The target was a Barstar family protein from Actinomycetota.

Target sequence: MSRPERVPGPLRAVLLAVGAAGCTPRVVSGPASKAEFLDAVAEAFAFPPWFGRNYDALADCLADLSWLPGGRFALVWVGWERLRAADPAAFDVLQEILAAAVTADRLAVYLVDDPPG

Starting minibinder: LEELERELERYEGPGLSPSERVYGRVAGRVLERIEGAVEEGFSLEEVVRGFEIAARSQATRELPPSEREAVIERVKEFARRAYERASQ

Folding the sequences together gives this model.
Amino acid sequence: MSRPERVPGPLRAVLLAVGAAGCTPRVVSGPASKAEFLDAVAEAFAFPPWFGRNYDALADCLADLSWLPGGRFALVWVGWERLRAADPAAFDVLQEILAAAVTADRLAVYLVDDPPG
Amino acid sequence: LEELERELERYEGPGLSPSERVYGRVAGRVLERIEGAVEEGFSLEEVVRGFEIAARSQATRELPPSEREAVIERVKEFARRAYERASQ
Repeated sequence: MSRPERVPGPLRAVLLAVGAAGCTPRVVSGPASKAEFLDAVAEAFAFPPWFGRNYDALADCLADLSWLPGGRFALVWVGWERLRAADPAAFDVLQEILAAAVTADRLAVYLVDDPPG
Repeated sequence: LEELERELERYEGPGLSPSERVYGRVAGRVLERIEGAVEEGFSLEEVVRGFEIAARSQATRELPPSEREAVIERVKEFARRAYERASQ
């Protein structure tokens, strides 16, 4: 299994690709800040209500996922450029966390390149 | 699609090159998904792009660059053919 992948859009093509790889997609759409990203991923992956909304908590939850069905999931990050532009440092930390969370049998991560066209 | 299923039978079992194994795996996924994709309203372009992404991002990563691109092009052509069959 590999680290986060940059893939071209459109989103529907990416969803098809994720399904073809046997993963259930969980879409994170266009957060522009660390806080927005943490909220979006918590919603997409149904994190427990005690989620601490910080980097360490994110890493722990993505490594766990025990509250979700078995199988493989794919975090599909649409509009990632928005966060990178607004807060490059947060983007870099999140990339490290996501890279560490990728596993061969549980979680893949895709960054979709083509929202503006 | 039965014709395409028979076409893929040669990609089952031992003795396959790495390129053949990857192609067979991805082409098989095309056949599993294609009828649903047509029913859900995916366009030909979306289907071809989606399977290209699937092949490029994971299935062909360990292949040499030239073999990787050759497999991807074969996958795209197979997906076009499957789409045409499933749309009829």

All structures and binding outcomes here were predicted by computer, not measured.

Trial 1 paired p.Phe42Trp with p.Gly50Trp in the binder, a large downgrade to predicted binding. Phe42 had rested on target Arg12 and Leu16, while Gly50 had only grazed target Ala13, Leu16 and Ala17. The variant could not be placed reliably. Crowding by either tryptophan was plausible, and the starting design remained the current lead.

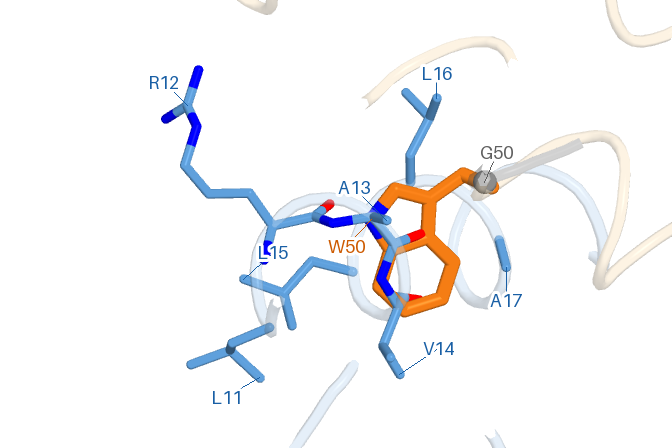
Binder p.Gly50Trp near target Ala13, Leu16 and Ala17, overlaid on the earlier pose, with the old residue gray, the new one orange and the target's residues blue. In every panel, a dashed line is a polar contact in that particular model; the text goes by what most predictions agree on, which may be fewer bonds.

In trial 2, the computed effect of p.Glu46Ala with p.Arg49Lys on binding was strongly negative. Binder Glu46 had formed a salt bridge with target Arg12, and Arg49 had hydrogen-bonded to the backbone of target Gly9. No dependable complex emerged. Alanine cannot form that bridge and lysine has less reach, so either could have hurt.

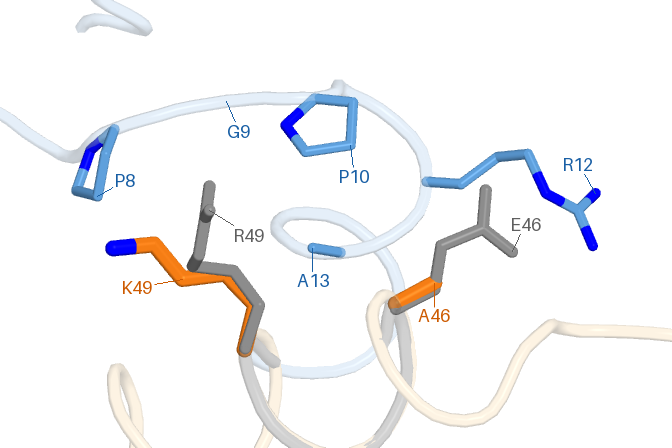
Binder p.Arg49Lys and p.Glu46Ala near target Gly9 and Arg12, overlaid on the earlier pose.

Trial 3's p.Phe42Leu variant was predicted to bind much less strongly than the current lead, with no convincing placement. Since leucine is also hydrophobic, this suggested that target Arg12 and Leu16 favored the broad, flat ring of phenylalanine.

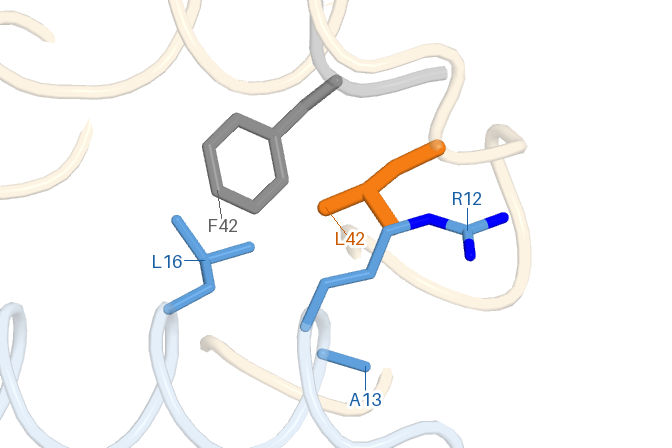
Binder p.Phe42Leu beside target Arg12, Ala13 and Leu16.

For trial 4, p.Arg49Ser with p.Ser57Asp, predicted affinity was higher, and both were carried forward. Binder Ser57 had only skimmed target Glu5 and Tyr110, whereas Asp57 formed a salt bridge with target Arg72. Ser49 gave up the hydrogen bond to target Gly9, while binder Arg29 and Ala54 gained packing on target Ala20. The new charge pair was a likely contributor, though neither replacement was tested alone.

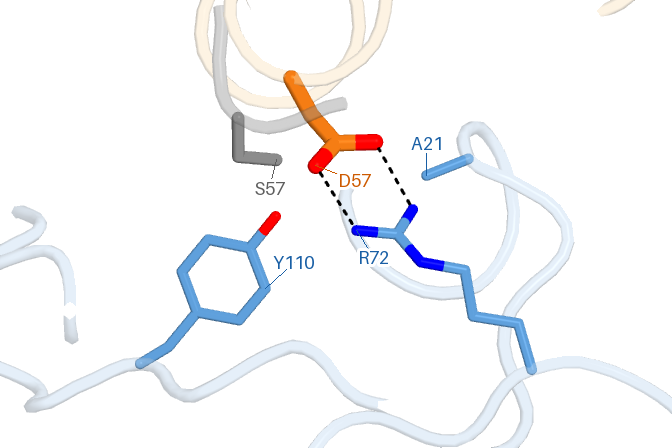
Binder p.Ser57Asp near target Ala21, Arg72 and Tyr110, with the old binder overlaid on the new pose.

In trial 5, p.Arg33Asn rendered the modelled binder less sticky toward the target. Arg33 had lain against target Leu16. The shorter asparagine met target Ala20 instead, and binder Ala54 lost its contact there. Reduced cover of this hydrophobic patch may have been the cost.

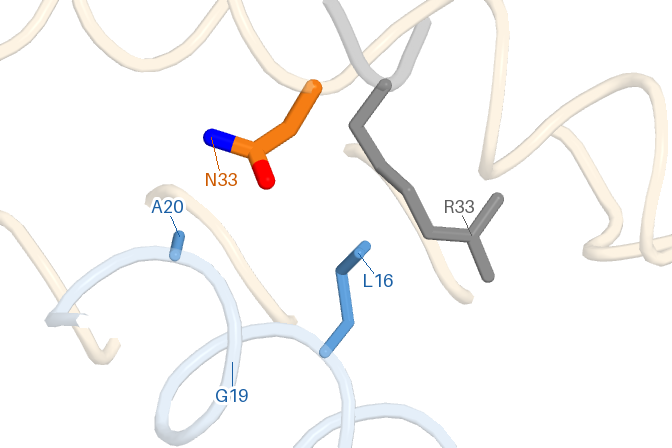
Binder p.Arg33Asn beside target Leu16, Gly19 and Ala20.

Trial 6 combined p.Glu46Ala and p.Ala54Phe, which made predicted binding far worse. The salt bridge to target Arg12 vanished, and Phe54 found no stable contact where alanine had fitted against target Ala17 and Ala20. The binder shifted, losing Gly41's backbone hydrogen bond to target Arg12 and bringing Asp57 near the like charge of target Glu5.

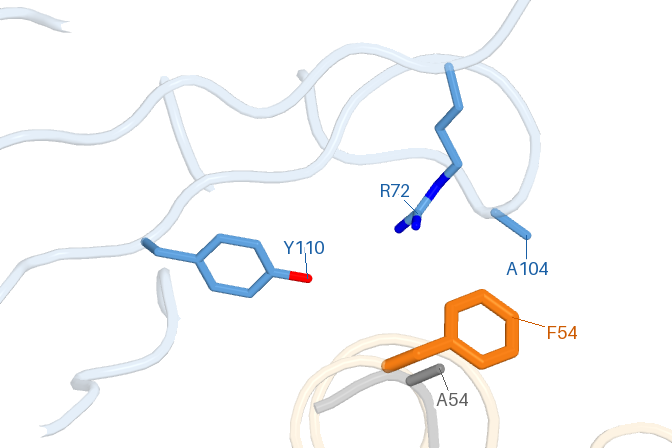
Binder p.Ala54Phe with target Arg72, Ala104 and Tyr110, the old binder overlaid on the new pose.

Trial 7, p.Glu46Tyr, amounted to a severe downgrade to expected binding. Glu46 had touched target Pro10 and paired with target Arg12, and the variant had no trustworthy bound arrangement. This single replacement pointed to a need for the negative charge, although tyrosine's bulk could also have mattered.

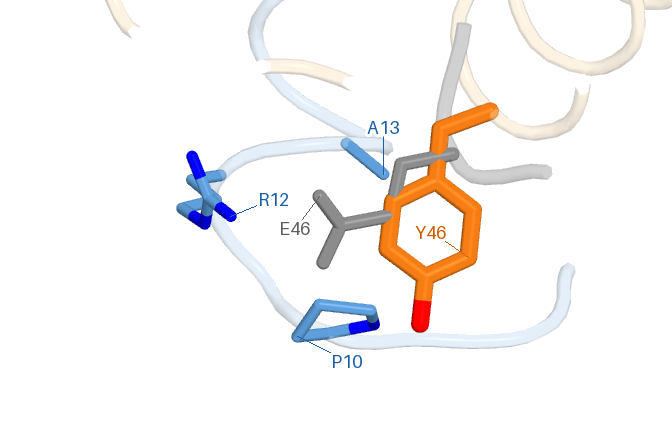
Binder p.Glu46Tyr beside target Pro10, Arg12 and Ala13.

The effect of p.Ile53Trp on modelled binding in trial 8 was negative. Tryptophan kept isoleucine's contacts with target Ala17 and Tyr110 but lost target Val7. Binder Arg33 gained contacts, while Gly41 lost its hydrogen bond to target Arg12. Perhaps the larger ring disturbed how the binder sat.

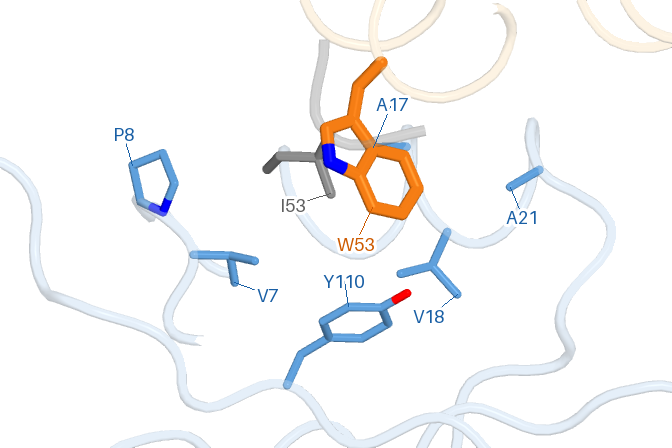
Binder p.Ile53Trp among target Val7, Ala17 and Tyr110.

In trial 9, the p.Arg61Met variant was predicted to bind more strongly and became the current lead. Arg61 had hydrogen-bonded to the backbone of target Ala104, but also pressed its positive charge against target Arg72. Neutral methionine packed against that alanine and probably relieved the repulsion. Binder Arg33 also gained a hydrogen bond to the backbone of target Gly19.

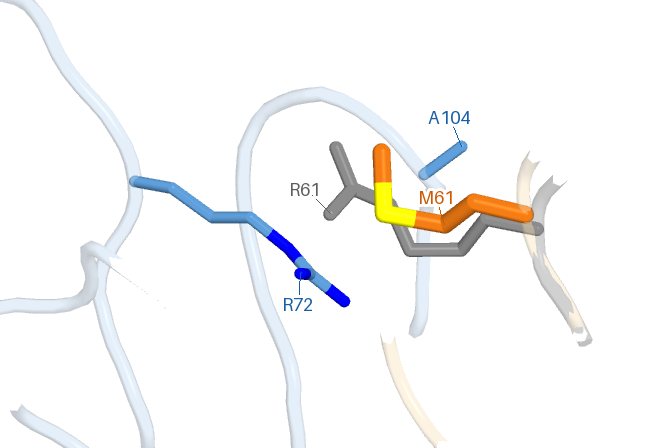
Binder p.Arg61Met beside target Arg72 and Ala104.

With p.Arg29Ile and p.Phe51Tyr in trial 10, computed affinity was similar to the current lead's, and neither was kept. Ile29 still touched target Ala20 but lacked arginine's hydrogen bonds to the backbone of target Ala20 and Ala21. Tyr51 largely lost phenylalanine's packing on target Leu16 and Ala20. New contacts from binder Ile53 to target Pro8 and Val14 may have compensated.

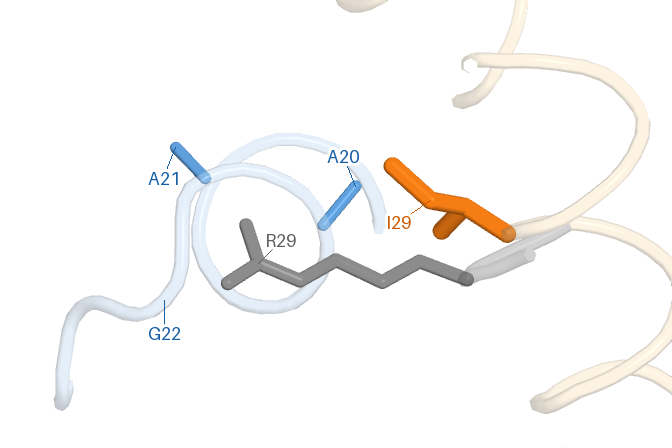
Binder p.Arg29Ile beside target Ala20, Ala21 and Gly22.

Trial 11's p.Arg29Met and p.Val47Phe left the binder less sticky in the prediction. Phe47 settled against target Leu16, which valine had hardly reached. However, Met29 lacked arginine's backbone hydrogen bonds, and binder Arg33 and Ala54 both lost packing on target Ala20. Together these losses apparently outweighed the gain.

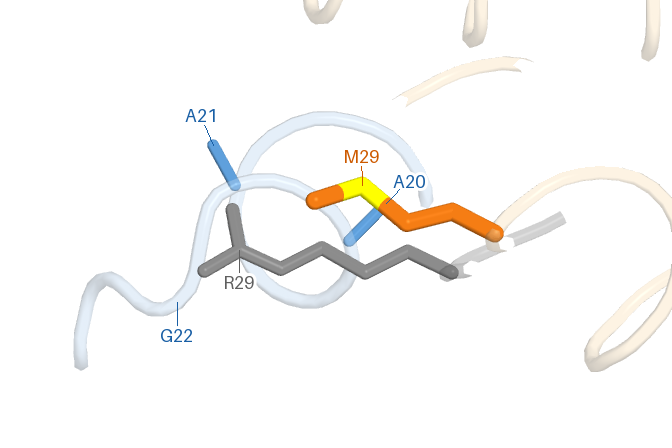
Binder p.Arg29Met beside target Ala20, Ala21 and Gly22.

In trial 12, p.Arg29Ala with p.Phe42Arg made computed binding far worse, with no credible complex. Alanine removed the side chain that had bonded to target Ala20 and Ala21. Arg42 would have put a positive charge where the ring had met target Arg12, a possible source of repulsion.

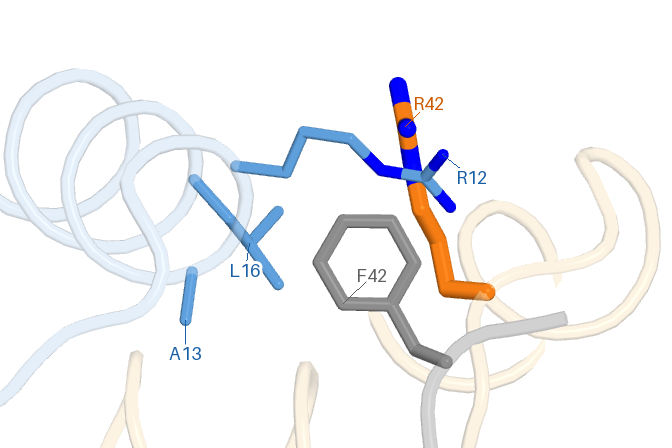
Binder p.Phe42Arg beside target Arg12, Ala13 and Leu16.

Trial 13 brought p.Ile53Gly and p.Gln58Val, a major downgrade to predicted binding. Ile53 had nestled among target Val7, Ala17 and Tyr110, and Gln58 had hydrogen-bonded to the backbone of target Ala21. The variant's placement was uncertain, but neither new residue could do its predecessor's job, and both tend to weaken helices.

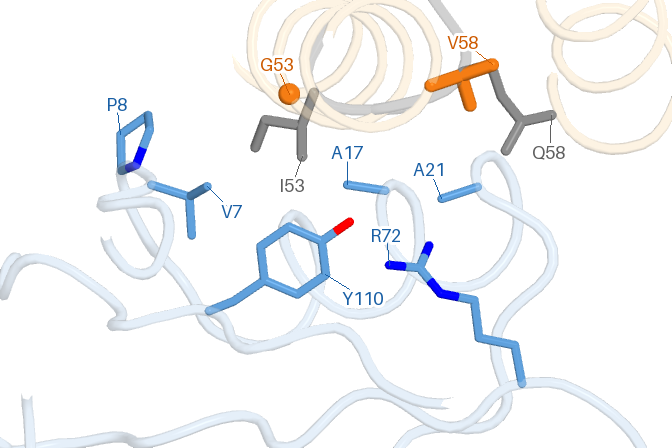
Binder p.Ile53Gly and p.Gln58Val near target Val7, Ala17, Ala21 and Tyr110.

The modelled effect of p.Glu46Val with p.Phe51Tyr on binding in trial 14 was sharply negative, and no reliable pose was found. Tyr51 had been tolerated alongside a different replacement in trial 10, so suspicion fell mainly on removing the charge partner of target Arg12.

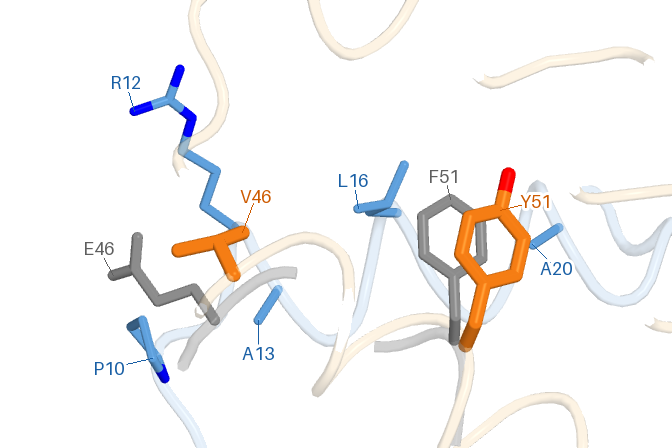
Binder p.Glu46Val and p.Phe51Tyr near target Pro10, Arg12, Leu16 and Ala20.

Trial 15's variant, p.Arg33Asn with p.Ala54Leu, was expected to bind about as strongly as the current lead and was not kept. Asn33 lost arginine's contacts with target Leu16 and Gly19, while Leu54 retained target Ala20 and Ala21 but not Ala17. Since Asn33 alone had hurt an earlier design, leucine or new packing elsewhere, such as binder Val47 on target Leu16, may have offset it.

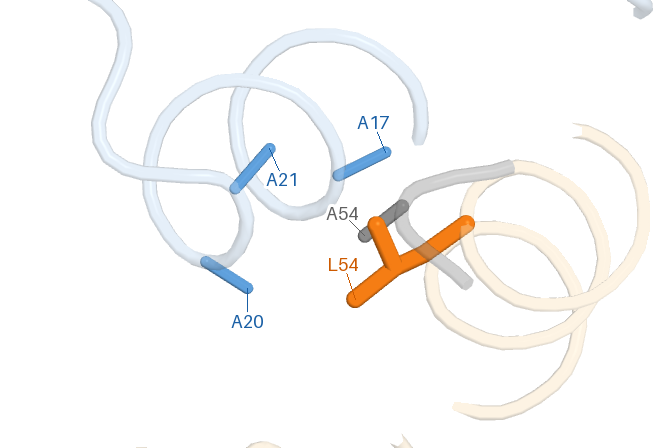
Binder p.Ala54Leu beside target Ala17, Ala20 and Ala21.

For p.Gly50Ala with p.Thr60Gly in trial 16, predicted affinity was higher, and both joined the current lead. Ala50 set its methyl group against target Leu16 and Ala17, where glycine had offered little contact. It plausibly filled a small gap and steadied the binder's third helix. Binder position 60 had no lasting target contact before or after, so its contribution was unclear.

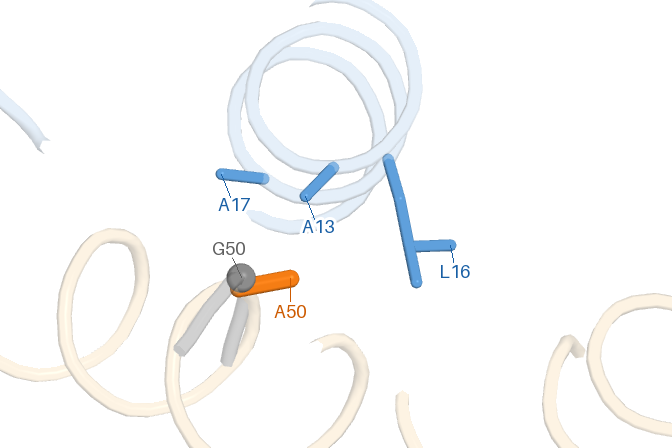
Binder p.Gly50Ala beside target Ala13, Leu16 and Ala17.

In trial 17, p.Phe42Tyr and p.Ala50Pro rendered the modelled binder less sticky. Tyr42 added a hydrogen bond to the backbone of target Arg12, and Pro50 added packing on target Ala13. Yet binder Gly41, Glu46 and Ile53 lost contacts with target Arg12, Pro10 and Tyr110, respectively. Proline may have distorted the helix, though tyrosine could have shared the blame.

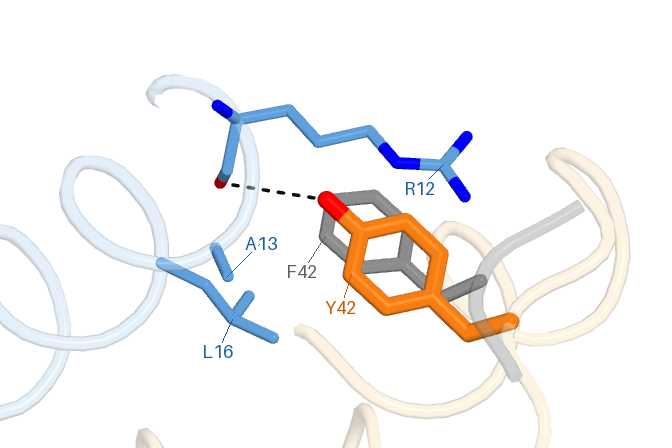
Binder p.Phe42Tyr beside target Arg12, Ala13 and Leu16.

The best design came from trial 16 and carried p.Arg49Ser, p.Gly50Ala, p.Ser57Asp, p.Thr60Gly and p.Arg61Met. It was predicted to bind far better than the start, with a confidently modelled interface.

Final sequence: LEELERELERYEGPGLSPSERVYGRVAGRVLERIEGAVEEGFSLEEVVSAFEIAARDQAGMELPPSEREAVIERVKEFARRAYERASQ

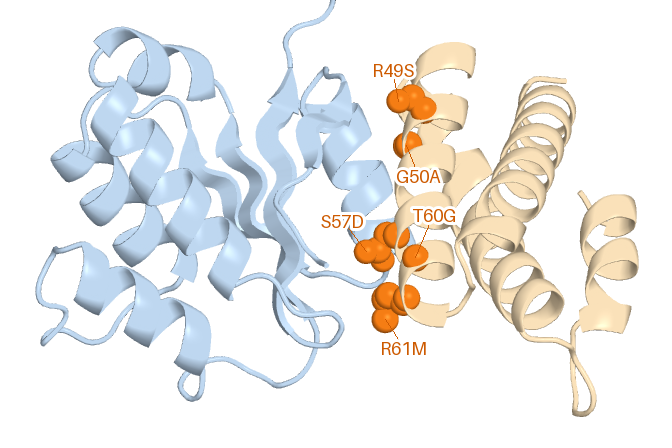
The final complex, with the target pale blue, the binder pale orange and side chains that differ from the start as orange spheres.

Overall, the predictions favored a binder with a snug hydrophobic center and an acidic side chain at each end: Glu46 for target Arg12, and Asp57 for target Arg72. Around target Arg12, they also favored the binder's Phe42 ring and Gly41 backbone hydrogen bond. Near target Arg72 they preferred a neutral residue, and binder Met61 packed against that arginine in the final design.

In the center, small Ala50 and Ala54 and aromatic Phe51 on the binder suited the target helix bearing Leu16, Ala17, Ala20 and Ala21, while binder Ile53 reached target Val7 and Tyr110. The binder's long polar Arg29, Arg33 and Gln58 hydrogen-bonded to the backbone at that helix's end, though each arginine could be lost in one pairing without a net cost. The predictions argued against replacing binder Phe42 or Glu46, placing positive charge beside the target's arginines, and adding large rings to the center of the interface.